# Reading an Interface One Mutation at a Time: A Minibinder on an Archaeal Sm-like Protein

The surface covered here mixes three kinds of chemistry: acidic side chains, a run of lysines, and hydrophobic residues close by. It belongs to an archaeal small nuclear ribonucleoprotein, from a family known for forming RNA-binding rings. The binder is a 75-residue helical minibinder.

Target sequence: MVDKPLDILNRAKGKNITIYLKDGRTITGILIAFDIHLNIGLEDAEIMQDKKKKIVPTMLVRGDNILYVEGIK

Starting binder sequence: SKVSKEMKKDAIEILKIMGKDREKTAKLFRKLLRDYYKEDGLEVDEKEIDETVKAYMEDEKQMKRFLLRMIARAQ

The predicted pose of the binder on its target:
């Protein structure tokens, strides 16, 4: 049961999620933190653009760049 | 995404030598990243791999977590 929209993200902490950015790029990574503005902290983040990938140990994704998030299980 | 059995073996070897042999750690980690790109059908971008290796080599705890996560995903 989801009482608040951010509870969806709370249940995904420690899990791999996919973030879709407004500019069309996607990011995957282990969800470690977030705030009410949907600024999202990731570990082992991978940015995909075309067939190129960038892998970084930690990443902060600004909430205002996010279109939606998926892969939460 | 895909983690082969060879990649798992390399990740385990890196865990055994990290902190003891910096040069071999970096070399094996670079190989692991190349294999990771190839398993996804992606271009191998040596510049991006170099930057990733530098970043993880500066934080052994983070590299350890990365390797353990990769091992857990292996077939």

On the target, the acids are E43, D44 and E46, the lysines K51 to K54, and the hydrophobic residues I30, M48, I55, V56 and P57. The starting binder meets the acids with Y36, Y56, Q62, R65 and R69. Its Y37, D40 and L42 face the lysines, while T52 and A55 sit against I55 and P57. Both chains have an E43, so watch which one is meant.

Structures and outcomes alike are computed, not measured. Each variant is compared with the parent, the best design so far.

## G41W, E48Y, Q62V

Per the run, G41W, E48Y and Q62V together appear to compromise predicted binding severely, so the parent stays. In the parent, G41, in a loop, has no steady target contact, and E48, on helix 3, only grazes K53 and K54. Q62, on helix 4, does much more: it hydrogen-bonds to the target's D44 and to the backbone of P57, and packs against E43 and P57. The variant has no reliable modelled pose, so its new contacts can't be read. One likely factor is that valine's side chain cannot hydrogen-bond as glutamine's does, but the three mutations are not separated.

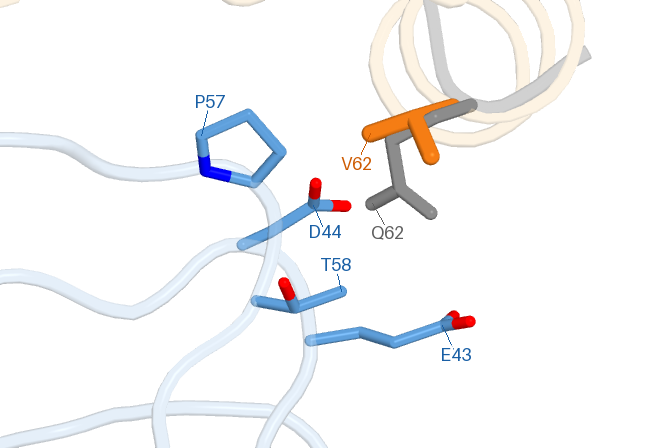
Q62V laid onto the parent's pose, with the old side chain gray, the new one orange, and target residues E43, D44, P57 and T58 blue. Only one of the repeated predictions is pictured each time, with dashes for its possible hydrogen bonds; a bond that most other predictions lack is treated as absent in the text.

## Y37W, E48H, R69L

The complex between the target and the Y37W, E48H, R69L variant is predicted to be far less tightly bound than the parent's, and the parent is kept. Y37, on helix 2, packs on K53 and hydrogen-bonds to its backbone; E48 touches the lysines lightly. R69, on helix 4, forms salt bridges with the target's E43 and D44 and packs on I30. No dependable placement emerges for the variant. Leucine has no charge to offer those two acids, which may contribute, though the blame can't be assigned.

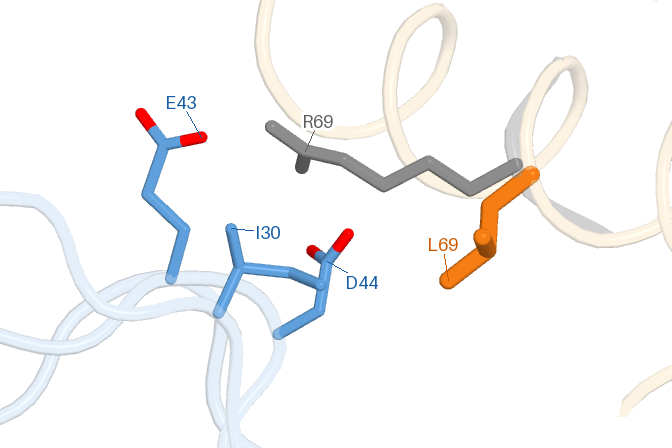
R69L laid onto the parent's pose, with target residues I30, E43 and D44.

## Y56H, Q62L, R69E

Here is the call for Y56H, Q62L and R69E: predicted binding is far down, and the parent is unchanged. All three positions contact the acidic side of the site. Y56, on helix 3, hydrogen-bonds to D44 and packs on V56 and P57, next to the work already described for Q62 and R69. The model can't settle on a pose for the variant. R69E puts a negative charge where a positive one faced two acids, so repulsion is a plausible part of the loss.

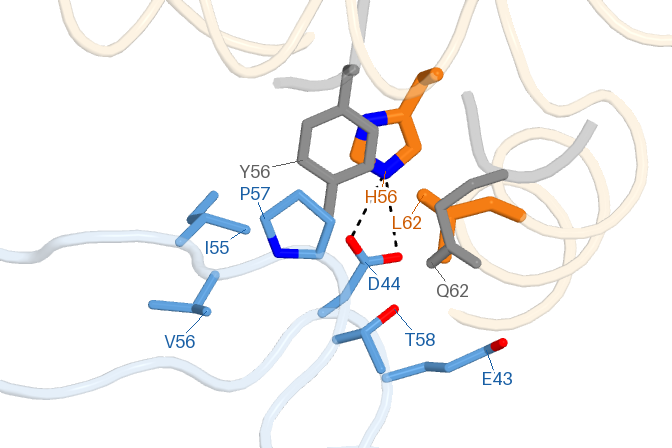
Q62L and Y56H, with target residues E43, D44, I55, V56, P57 and T58.

## E43A, D45S, R69A

When E43A, D45S and R69A are introduced, the complex with the target is predicted to be much weaker, and the parent carries on. The binder's E43 and D45 lie in the loop after helix 2, where they make only slight contact with K51 and K52 (E43) and K52 (D45). R69 again holds the salt bridges to the target's E43 and D44. With no trustworthy pose, the old contacts are the only guide. Alanine is small and uncharged, so losing those salt bridges may matter, but the loop mutations could also contribute.

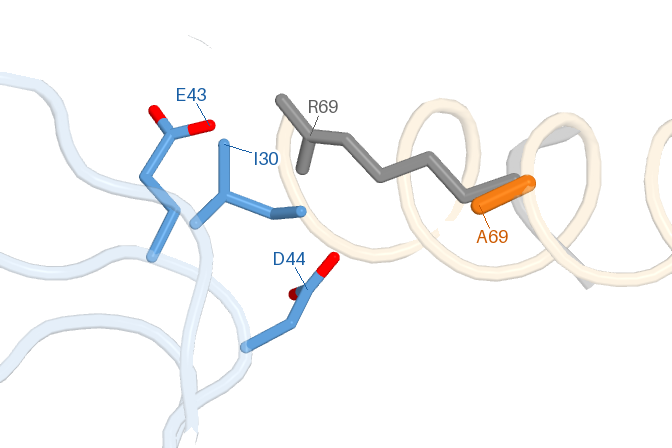
R69A laid onto the parent's pose, with target residues I30, E43 and D44.

## L42F

Carrying L42F, the binder forms an interaction with the target that is predicted to be stronger than the parent's, and this variant becomes the new parent. Position 42 is in the loop after helix 2. Leucine packs on M48, K51 and K53; phenylalanine keeps all three and adds K52. Elsewhere, Y37 now packs on I55, and the backbone of the binder's E43 hydrogen-bonds to the backbone of K51. The larger aromatic side chain probably covers more of the lysine-rich surface. As the only mutation, L42F can take the credit.

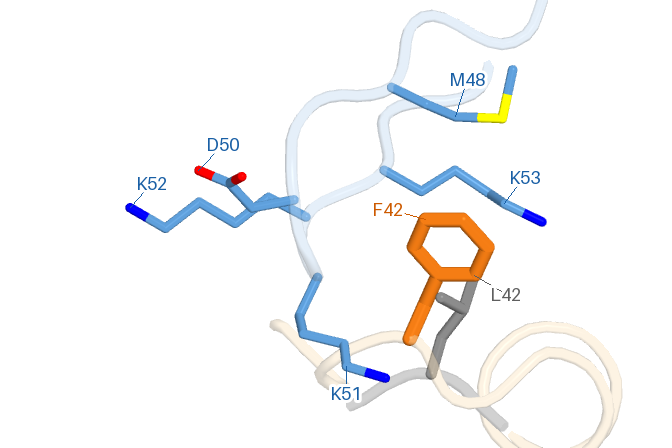
L42F, with target residues M48, D50, K51, K52 and K53.

## Y37L, Q62R, K64E

Against the target, the Y37L, Q62R, K64E form is predicted to perform worse than the parent, which is retained. L37 still packs on K53 and I55 and reaches K54, but the hydrogen bond to K53's backbone is gone. R62 gains a salt bridge with the target's E43 and keeps P57, yet gives up the hydrogen bonds to D44 and to P57's backbone. Position 64 has no steady contact before or after. D40 also loses its salt bridge with K53. Perhaps the new charge pair at 62 doesn't repay the lost hydrogen bonds, though that is not isolated.

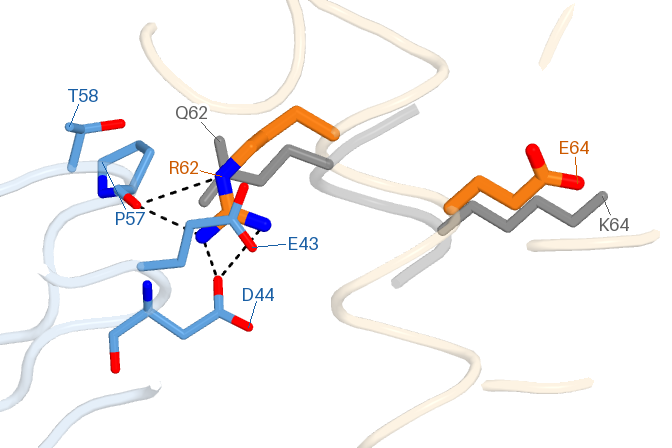
Q62R and K64E, with target residues E43, D44, P57 and T58.

## Y37L, Q62R, L68K

Per the run, Y37L, Q62R and L68K together appear to compromise predicted binding, and the parent remains. L37 behaves as in the previous variant. R62 again pairs with the target's E43 and packs there, on P57 and on T58, but lacks glutamine's hydrogen bonds. Position 68, on helix 4, has no steady target contact with either residue. This time D40 keeps its salt bridge with K53, so losing that bond is not needed for a weaker prediction. The lost hydrogen bonds remain a reasonable suspect.

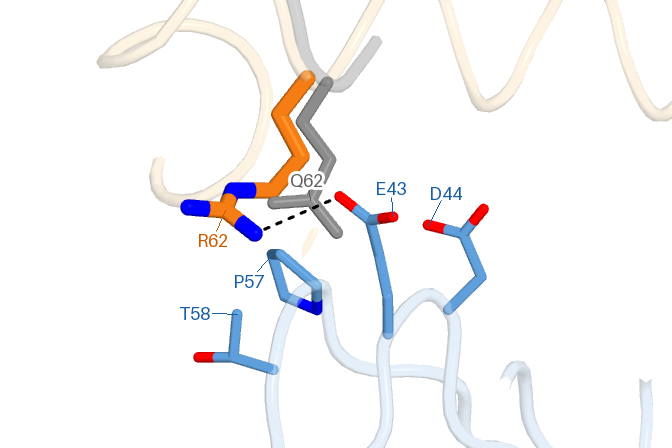
Q62R, with target residues E43, D44, P57 and T58.

## E48D, E51F, R69W

The complex between the target and the E48D, E51F, R69W variant is predicted to be far less tightly bound than the parent's, so nothing carries forward. E48 now packs on K54, E51 has no steady contact, and R69 keeps its salt bridges to the target's E43 and D44. The variant yields no pose worth reading. Tryptophan is large but uncharged, so size may be a poor substitute for arginine's charge at 69; the other two mutations cloud the point.

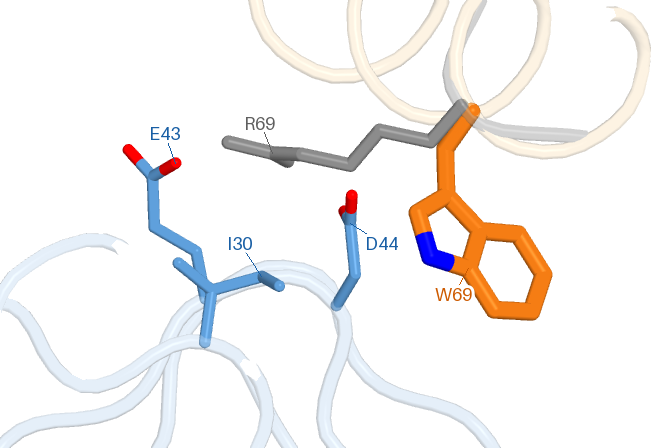
R69W laid onto the parent's pose, with target residues I30, E43 and D44.

## E48L, Y56H, R69Y

Here is the call for E48L, Y56H and R69Y: predicted binding is far down, and the parent holds. E48L removes a negative charge beside K54. Y56H replaces the tyrosine that contacts D44, V56 and P57, and R69Y replaces the arginine paired with the target's E43 and D44. Again the modelled placement is too uncertain to interpret. Tyrosine can hydrogen-bond but can't supply arginine's positive charge, one possible reason among three overlapping changes.

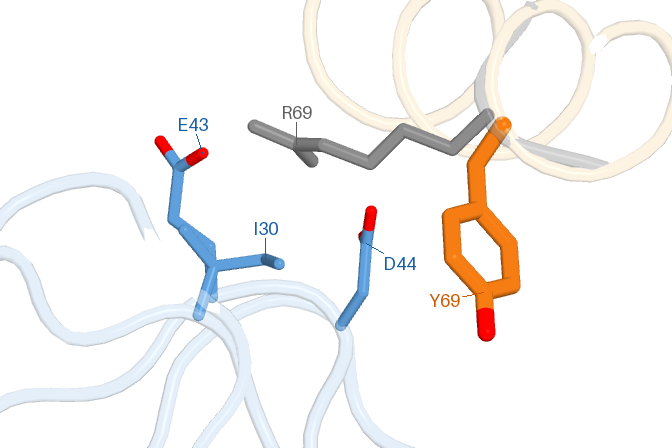
R69Y laid onto the parent's pose, with target residues I30, E43 and D44.

## D40Q, F42E, Q62E

When D40Q, F42E and Q62E are introduced, the complex with the target is predicted to be much weaker, and the parent is kept. D40, on helix 2, has a salt bridge with K53. F42 packs on M48 and K51 to K53, and Q62 contacts the target's E43, D44 and P57. No firm pose is predicted. Q62E adds a negative charge near two acids, which may be unfavorable, but the mutations at 40 and 42 disturb the lysine side as well.

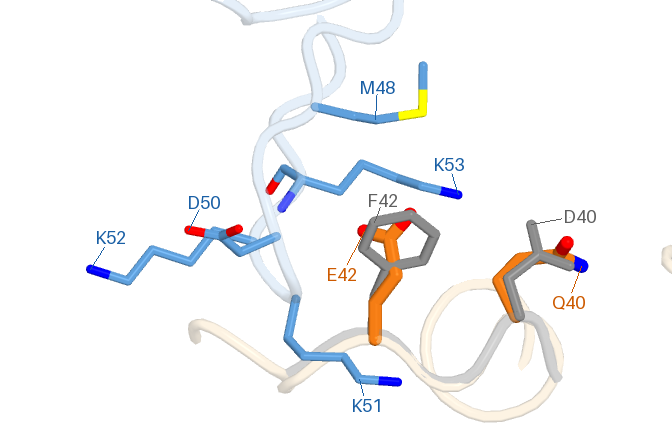
F42E and D40Q laid onto the parent's pose, with target residues M48, D50, K51, K52 and K53.

## R30K

Carrying R30K, the binder forms an interaction with the target that is predicted to match the parent's, and the parent stays in place. Position 30, on helix 2, has no steady target contact as arginine or lysine. The one change noted is that the binder's D40 comes near the target's E46, a pairing of like charges. The mutation preserves positive charge away from the contacts, which probably explains the small effect.

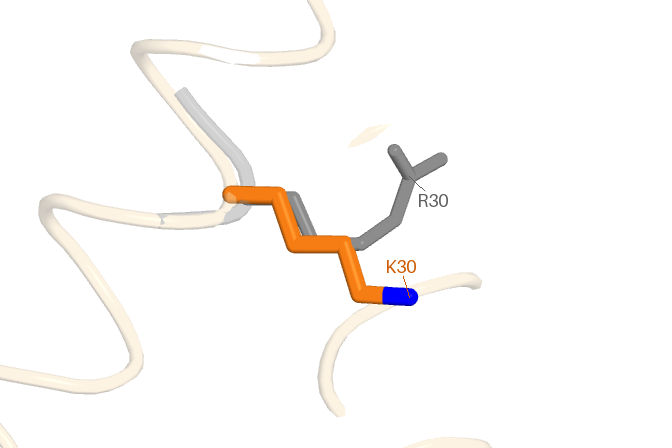
R30K, with no target residue close enough to be drawn.

## Y56Q

Against the target, the Y56Q form is predicted to perform far worse than the parent, which is retained. Q56 still packs on P57 but loses the hydrogen bond to D44 and the packing on V56. Neighbors suffer too: T52 loses its hydrogen bond to I55's backbone, A55 its packing on P57, and Q62 its packing on the target's E43. R69 gains packing on D44. Glutamine is polar but lacks an aromatic ring, a likely reason for the loss. Here the mutation stands alone, so the result belongs to position 56.

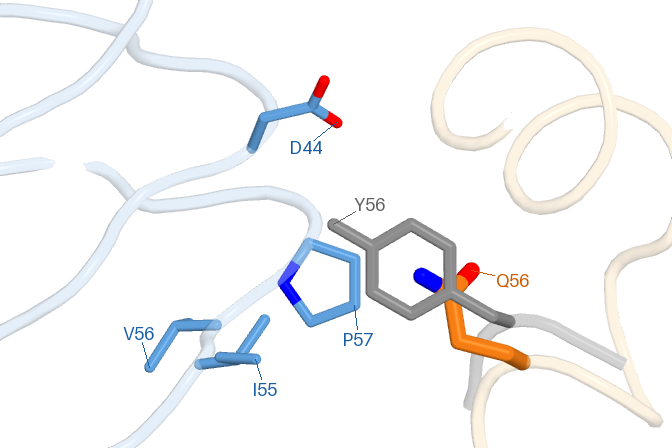
Y56Q, with target residues D44, I55, V56 and P57.

## Y37L, M63F, L68K

Per the run, Y37L, M63F and L68K together appear to boost predicted binding, and the variant becomes the new parent. L37 packs on K53 but loses tyrosine's hydrogen bond to K53's backbone and its packing on I55. Positions 63 and 68, both on helix 4, have no steady target contact before or after. The contacts therefore don't explain the gain. Y37L and L68K also appeared beside Q62R in a weaker variant; either Q62R hurts, M63F helps, or both.

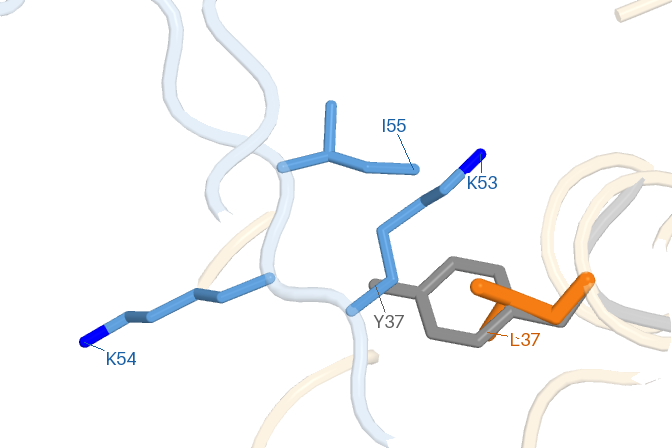
Y37L, with target residues K53, K54 and I55.

## Y36D, E51F, Y56N

The complex between the target and the Y36D, E51F, Y56N variant is predicted to be far less tightly bound than the parent's, which remains. Y36, on helix 2, hydrogen-bonds to E46 and packs on E46 and I55. E51 only brushes K54, while Y56 contacts D44, V56 and P57. The variant's pose can't be trusted. Y36D sets a negative charge near E46, so repulsion may contribute, alongside the loss of tyrosine at 56.

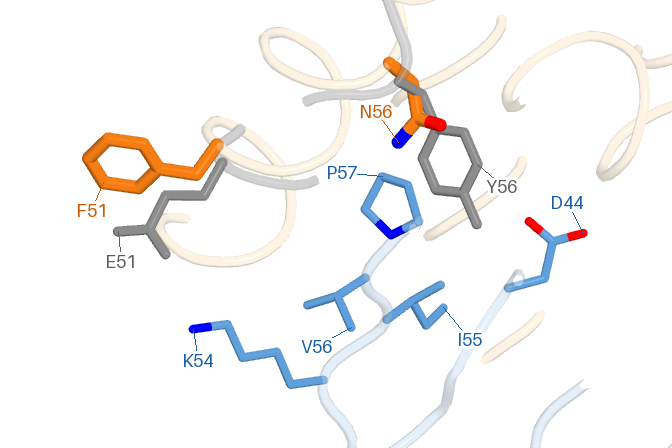
Y56N and E51F laid onto the parent's pose, with target residues D44, K54, I55, V56 and P57.

## D10N, Y36W, F42I

Here is the call for D10N, Y36W and F42I: predicted binding is far down, and the parent stays. D10, on helix 1, has no steady contact in either form. W36 still packs on E46 and I55 but loses the hydrogen bond to E46. I42 keeps M48 and K53 and drops K51 and K52, while the binder's E43 loses its backbone bond to K51. Isoleucine lacks phenylalanine's aromatic ring and may cover the lysines less well, though Y36W shares the suspicion.

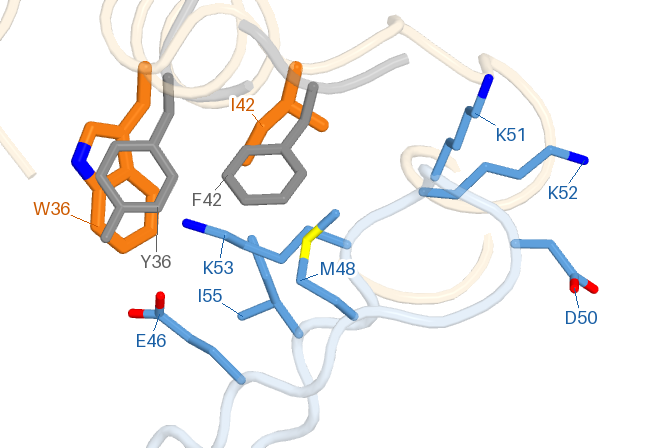
F42I and Y36W, with target residues E46, M48, D50, K51, K52, K53 and I55.

## E48D

When E48D is introduced, the complex with the target is predicted to be no different, and the parent is not replaced. E48 lightly touches K53 and K54; D48 packs on K54 alone. Y56 loses its packing on V56, while F66 gains packing on I55. Both residues are negatively charged, which may be why the swap costs little.

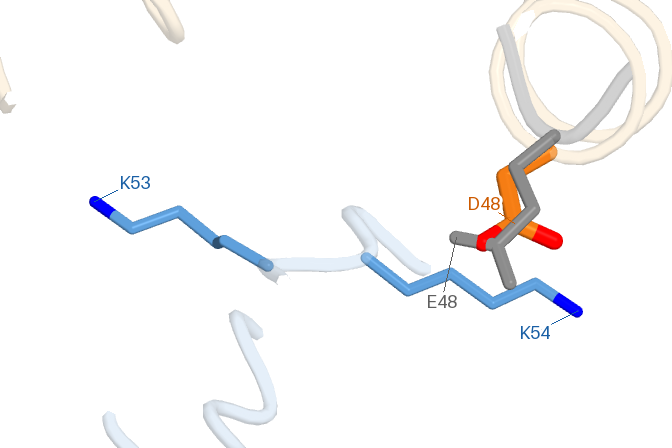
E48D, with target residues K53 and K54.

## The final design

The best design is the parent carrying L42F, Y37L, M63F and L68K, predicted to bind far better than the start.

Final binder sequence: SKVSKEMKKDAIEILKIMGKDREKTAKLFRKLLRDYLKEDGFEVDEKEIDETVKAYMEDEKQFKRFLKRMIARAQ

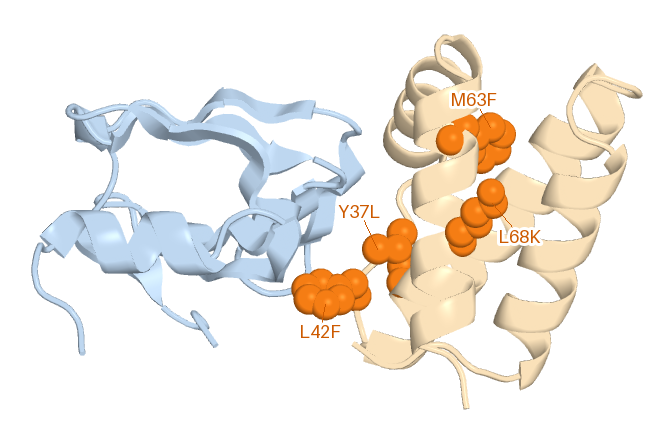
The whole final complex, with the target pale blue, the binder pale orange, and side chains that differ from the start shown as orange spheres.

## What this target wants from a binder

Facing the lysines, the predictions favor a large aromatic residue at 42: phenylalanine beats leucine on its own, while isoleucine and glutamate appear only in much weaker combinations. Negative charge also fits here, with D40 pairing with K53. At 48, aspartate serves about as well as glutamate.

Facing the acids, keep tyrosine at 56. Glutamine alone is costly, and histidine and asparagine occur only in losing combinations. Arginine at 69 and glutamine at 62 also look worth keeping: every variant that replaced either was predicted weaker, but always with other mutations present. The same caution applies to tyrosine at 36. R65, never varied, adds another salt bridge to the target's E43.

Position 37 is more open, since leucine appears in both stronger and weaker variants. Above all, the predictions advise against placing negative charge beside the target's E43, D44 and E46, or giving up hydrogen bonds there for bulk alone.